Side-chain swaps in a minibinder against AlpA

How can a small protein grip a surface where long, flexible, charged side chains lie beside exposed nonpolar ones? This site on AlpA, a putative DNA-binding transcriptional regulator from Mycobacteriales, posed that problem with its mix of arginine, lysine, glutamate, tyrosine and methionine.

Target sequence: MDSELVGAPDLEKLTGTKASTWRYWAMLGTGPASFKLGRRRVWRKVEALAWIAAQEAATSTGGDAA

Starting minibinder, 92 residues: SKMAGYGIKVNANGTVTIRPIIPPPKPITVSATAELDANGKVTITVTVDGKPHTLIADPKERFLLLISDEGKVQIEEIDEDDDDYRKYEAEQ

Modelled complex:
């Protein structure tokens, strides 16, 4: 899998969810796994995408219920 | 909002500018001071409700100060083009 690292602004570009939200979730420990590379917070892109897929699987309505 | 956010910019002359980006959900007192040392490093002291947080930076670096509604503090380095910081600067 891809080992690409992304910042919160990259996650906003990818998803439409504000960079501040990704940072807030990291502060709470409730979003995708992240870590500090030096003083910058980064996510492995595959971990962020996996977390999104988990949210979809956990909260989808309509399609799965059929 | 469940989080306050402040942009911190270390100016080229070694001083620091701090600006709100995400308004706090409750009143908090935030300030920052800077001291340029003989090695060209800047010691920044960020005070949140009287509690100091210190970091060492170079001129022109930028940081985001994040404060949860429970008082947890994080300071993270960001780029000049970071949307959280640039959005507020563009609106000033």
């Amino acid at each position: 899998m891809d080992s690409e690292l992304v910042g919160a602004p990259d996650l906003e570009k990818l998803t439409g969810t504000k960079a501040s939200t990704w940072r807030y979730w990291a502060m709470l420990g409730t979003g995708p796994a992240s870590f500090k590379l030096g003083r910058r917070r980064v996510w492995r892109k595959v971990e962020a995408l996996a977390w999104i897929a988990a949210q979809e699987a956990a909260t989808s309505t309509g399609g799965d219920a059929a | 909002s469940k989080m306050a956010g402040y942009g911190i910019k270390v100016n080229a002359n070694g001083t620091v500018t701090i600006r709100p980006i995400i308004p706090p959900p409750k009143p908090i007192t935030v300030s920052a001071t800077a001291e340029l040392d003989a090695n060209g490093k800047v010691t920044i002291t960020v005070t949140v409700d009287g509690k100091p947080h210190t970091l060492i930076a170079d001129p022109k670096e930028r940081f985001l100060l994040l404060i949860s509604d429970e008082g947890k503090v994080q300071i993270e380095e960001i780029d000049e083009d970071d949307d959280d910081y640039r959005k507020y600067e563009a609106e000033q």

All structures and outcomes here came from a structure prediction model rather than from measurement, and real binding may differ. Each round made swaps in the parent, meaning the best binder design up to that point.

Round 1. With valine in place of Phe63 and leucine in place of Asp84, the binder scored below the parent. Phe63, on a strand, had rested against the target's Arg39, while the helical Asp84 had hydrogen-bonded to the backbone of target Ser20 and formed a salt bridge with target Arg23. The variant could not be placed confidently on the target, and either swap may have been responsible.

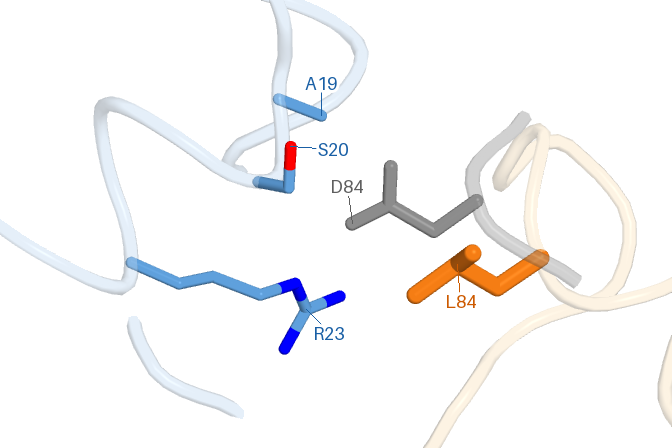
Leucine in place of Asp84 near target Ala19, Ser20 and Arg23, with the old side chain gray, the new one orange and target residues blue. Throughout, dashed lines are the polar contacts of just the one model drawn; the text counts only contacts that most of the models share.

Round 2. Alanine in place of Glu76, together with proline in place of Asp82, sent computed binding sharply down. The strand residue Glu76 had lain against target Lys36 and paired with target Arg41, and the loop residue Asp82 had paired with target Arg23. No reliable complex emerged. Removing acids from a basic surface was a plausible cause, though their separate costs were unknown.

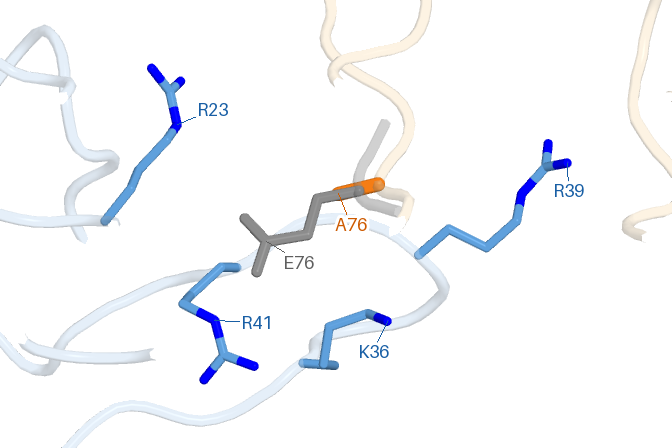
Alanine in place of Glu76, overlaid on the parent's pose, with target Arg23, Lys36, Arg39 and Arg41.

Round 3. Proline in place of Met3 made a poorer predicted binder. From the first strand, methionine had touched the target's Tyr24 and Met27; with proline, the binding position became uncertain. Proline has little reach and lacks the backbone NH used in strand pairing, so both packing and strand geometry may have suffered.

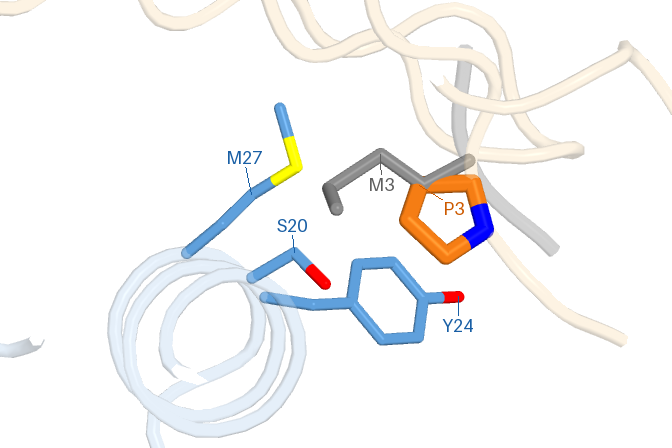
Proline in place of Met3, beside target Ser20, Tyr24 and Met27.

Round 4. Proline in place of Asp83 was expected to enhance affinity greatly, and this variant became the parent. The aspartate, in the binder's helix, had held its negative charge near the target's Glu12. Proline instead nestled against target Pro9 and Glu12, probably trading repulsion for packing. It also sat at the start of the helix, where proline is generally well tolerated.

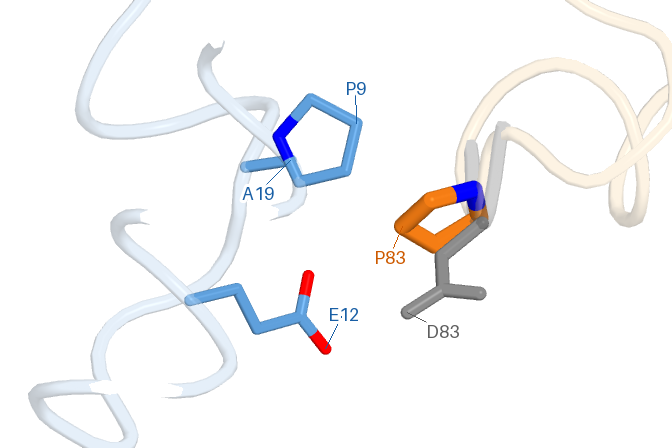
Proline in place of Asp83, with target Pro9, Glu12 and Ala19.

Round 5. The variant with leucine in place of Ala57 came out far behind. Both side chains only grazed the target's Arg39 from this strand position, but the binder's Glu61 and Glu77 lost their salt bridges to that arginine. The extra bulk seemed to disturb neighboring interactions while adding little of its own.

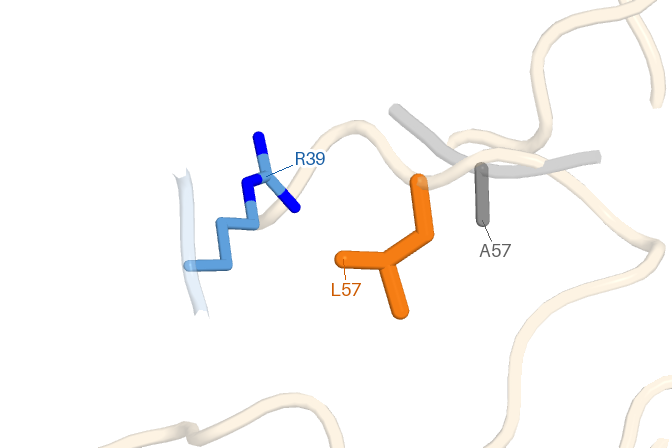
Leucine in place of Ala57, next to target Arg39.

Round 6. Methionine in place of Leu66 left computed binding essentially unchanged, and the parent was kept. Either residue reached from the strand to the target's Arg23 and Met27, suggesting that nonpolar side chains of similar size could do the same job.

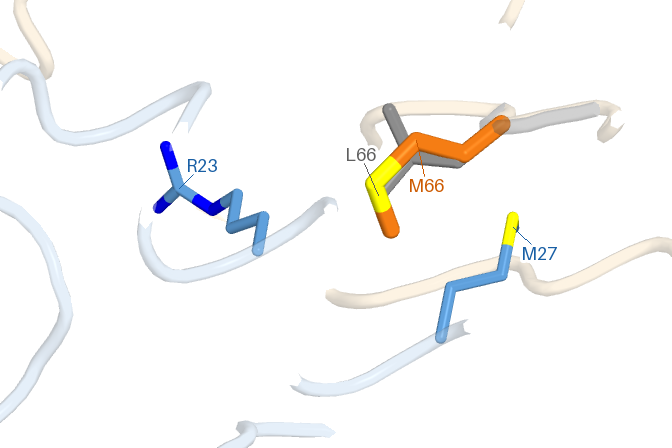
Methionine in place of Leu66, with target Arg23 and Met27.

Round 7. Combining tryptophan in place of Phe63 with alanine in place of Glu76 gave a much poorer predicted binder. The original strand residues had engaged target Arg39 and target Lys36 and Arg41, respectively, and the variant had no dependable placement. Sharing Ala76 with round 2 cast suspicion on that swap, but the larger ring could also have contributed.

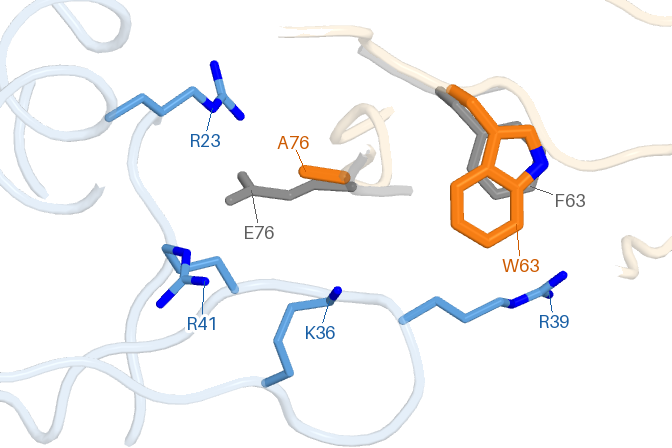
Tryptophan in place of Phe63 and alanine in place of Glu76, overlaid on the parent's pose, with target Arg23, Lys36, Arg39 and Arg41.

Round 8. With aspartate in place of Gln74 and valine in place of Ile78, computed binding went up, and both swaps were carried forward. On its strand, Gln74 had leaned on target Met27, whereas Asp74 formed salt bridges with target Lys36 and Arg41. The binder's Glu76 left those residues and paired with target Arg23. Loop position 78 only brushed target Arg23 and Arg40, before and after. The rearranged charge pairs offered the likelier explanation, although neither swap was tested alone.

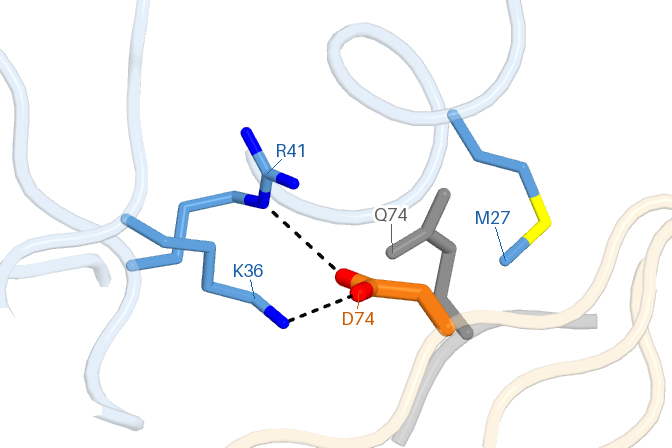
Aspartate in place of Gln74, with target Met27, Lys36 and Arg41.

Round 9. Arginine in place of Ala57 was expected to reduce affinity severely. Where alanine had made scant contact, arginine pressed a positive charge against the target's Arg39, and the binder's Ile56 lost its backbone hydrogen bond to that residue. Repulsion probably mattered, but neutral leucine had also fared badly, pointing to a shared problem of size.

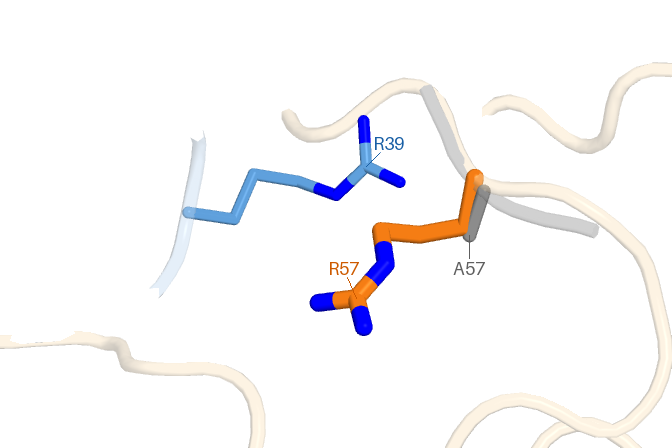
Arginine in place of Ala57, next to target Arg39.

Round 10. A design with methionine in place of Gly5 and lysine in place of Ile56 scored above the parent and replaced it. Gly5, in the first strand, had made no steady target contact, while methionine reached the target's Ser20. Strand position 56 kept its hydrogen bond to target Arg39, as a backbone interaction can when the side chain changes. The added packing may have helped, but the gain belonged to the pair.

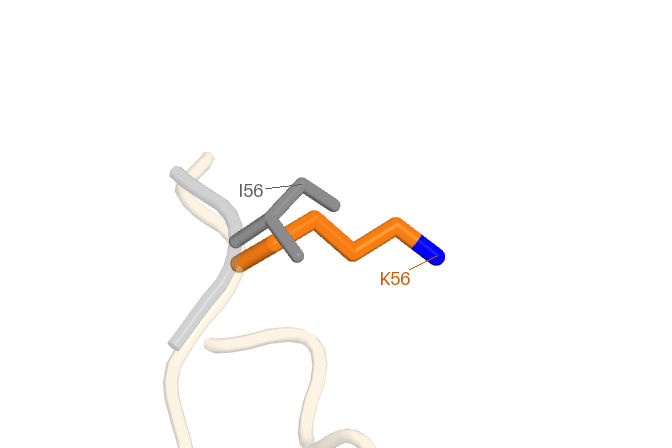
Lysine in place of Ile56, with no target residue close enough to be drawn.

Round 11. Tyrosine in place of Asp84 brought computed binding down. Like aspartate, it lay against target Ala19 and Ser20 and hydrogen-bonded to the serine, but the salt bridge to target Arg23 was gone. Elsewhere, binder Met3 gained contact with target Ser20, and binder Arg62 came near the like-charged target Arg40. Packing apparently could not replace this acid, consistent with round 1.

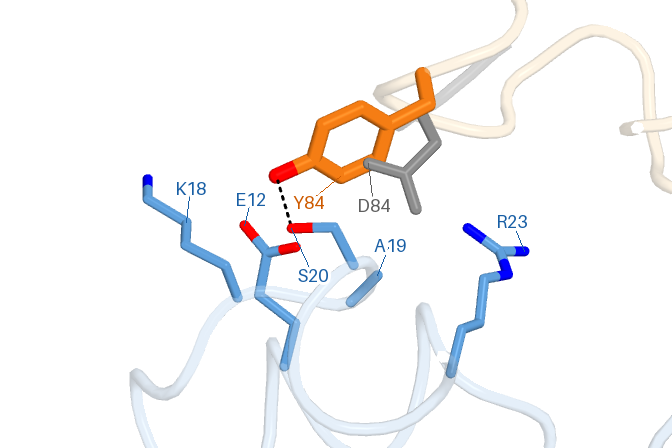
Tyrosine in place of Asp84, with target residues including Ala19, Ser20 and Arg23.

Round 12. With glutamine in place of Asp79, the variant scored about level with the parent and was not kept. In this loop, a salt bridge to target Arg40 gave way to simple packing, and binder Glu77 stopped packing against that arginine. The charge at position 79 seemed dispensable, perhaps because Glu77 still supplied a salt bridge there.

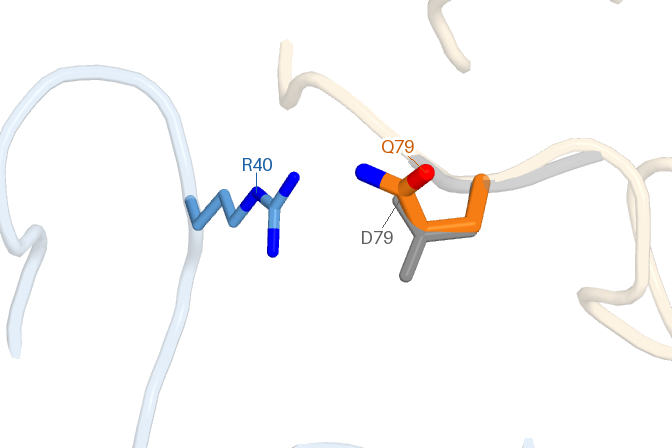
Glutamine in place of Asp79, beside target Arg40.

Round 13. Leucine in place of Met3 made little difference to predicted affinity, so methionine stayed. Methionine had touched target Arg23 and Tyr24, while leucine touched target Tyr24 and Met27. That Met27 also gained contact with binder Asp74 and lost it with binder Ser68. Unlike proline, leucine presumably supplied nonpolar surface while suiting the strand.

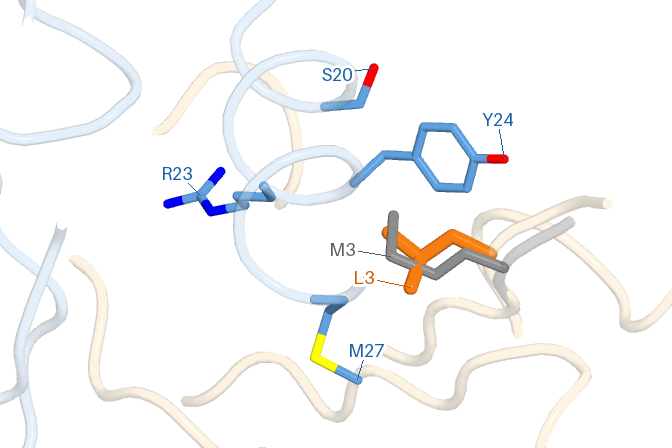
Leucine in place of Met3, with target Ser20, Arg23, Tyr24 and Met27.

Round 14. Asparagine in place of Ser68 and tyrosine in place of Lys72 came out roughly even in the prediction, leaving the parent unchanged. Both strand positions contacted the target's Met27 before and after. This patch appeared tolerant, unless the swaps had opposing effects.

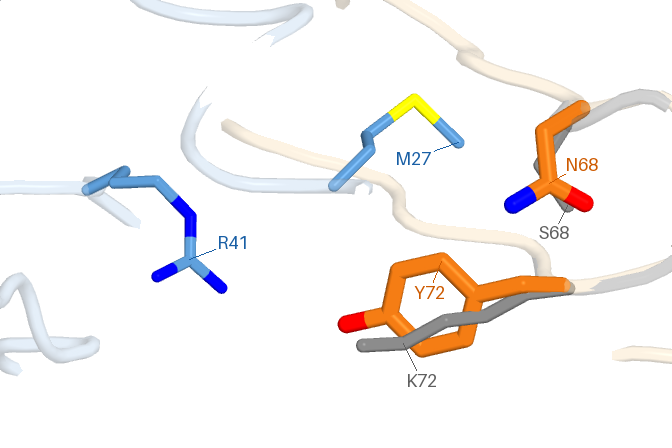
Asparagine in place of Ser68 and tyrosine in place of Lys72, with target Met27 and Arg41.

Round 15. With tyrosine in place of Val78 and lysine in place of Pro83, the binder scored far below the parent. Valine had only skimmed target Arg23 and Arg40, while proline had fitted against target Pro9 and Glu12. Although lysine could in principle attract that glutamate, no trustworthy arrangement was found. Lost proline packing, crowding by tyrosine, or both could have been responsible.

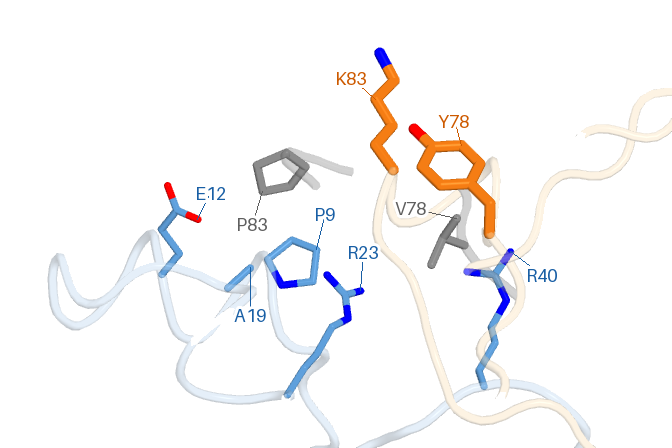
Tyrosine in place of Val78 and lysine in place of Pro83, overlaid on the parent's pose, with target Pro9, Glu12, Ala19, Arg23 and Arg40.

Round 16. Arginine in place of Glu76 drove computed binding steeply down. The glutamate had packed against target Arg23 and formed a salt bridge with it, and the variant could not be positioned reliably. Reversing the charge probably turned attraction into repulsion. Together with the alanine variants, this single swap supported a need for an acid here.

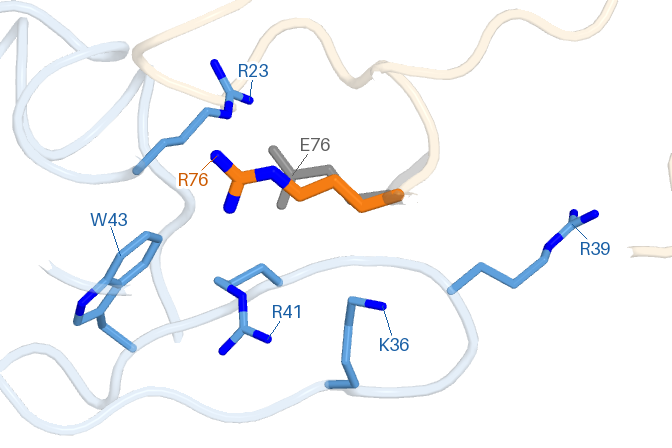
Arginine in place of Glu76, overlaid on the parent's pose, with target Arg23, Lys36, Arg39, Arg41 and Trp43.

The best design overall came from round 10 and was a far better predicted binder than the start, with a confidently modelled interface. It carried Met5, Lys56, Asp74, Val78 and Pro83.

Final sequence: SKMAMYGIKVNANGTVTIRPIIPPPKPITVSATAELDANGKVTITVTVDGKPHTLKADPKERFLLLISDEGKVDIEEVDEDDPDYRKYEAEQ

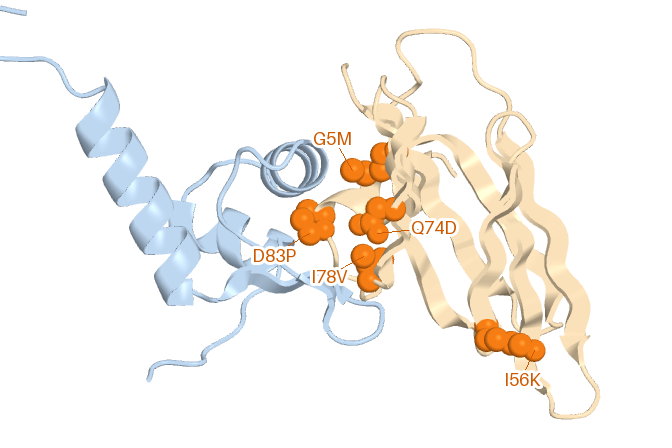
The whole final complex, with the target pale blue, the binder pale orange and side chains that differ from the start as orange spheres.

Overall, the predictions favored binder acids facing the target's basic residues: Asp74 toward Lys36 and Arg41; Glu76, Asp82 and Asp84 toward Arg23; Glu61 toward Arg39; and Glu77 toward Arg39 and Arg40. Single swaps supported the acids at 76 and 84 most directly. The binder also held target Arg39 through Phe63 and backbone hydrogen bonds from positions 56 and 77, with a small alanine preferred at 57.

Against the target's helices, the predictions favored binder packing from proline at 83, methionine or leucine at 3 and 66, and possibly methionine at 5. Positions 68, 72 and 79 accepted the alternatives tried. The predictions disfavored bulk at 57, proline at 3, a positive charge at 76, loss of the acid at 84, and an acid at 83 beside the target's Glu12.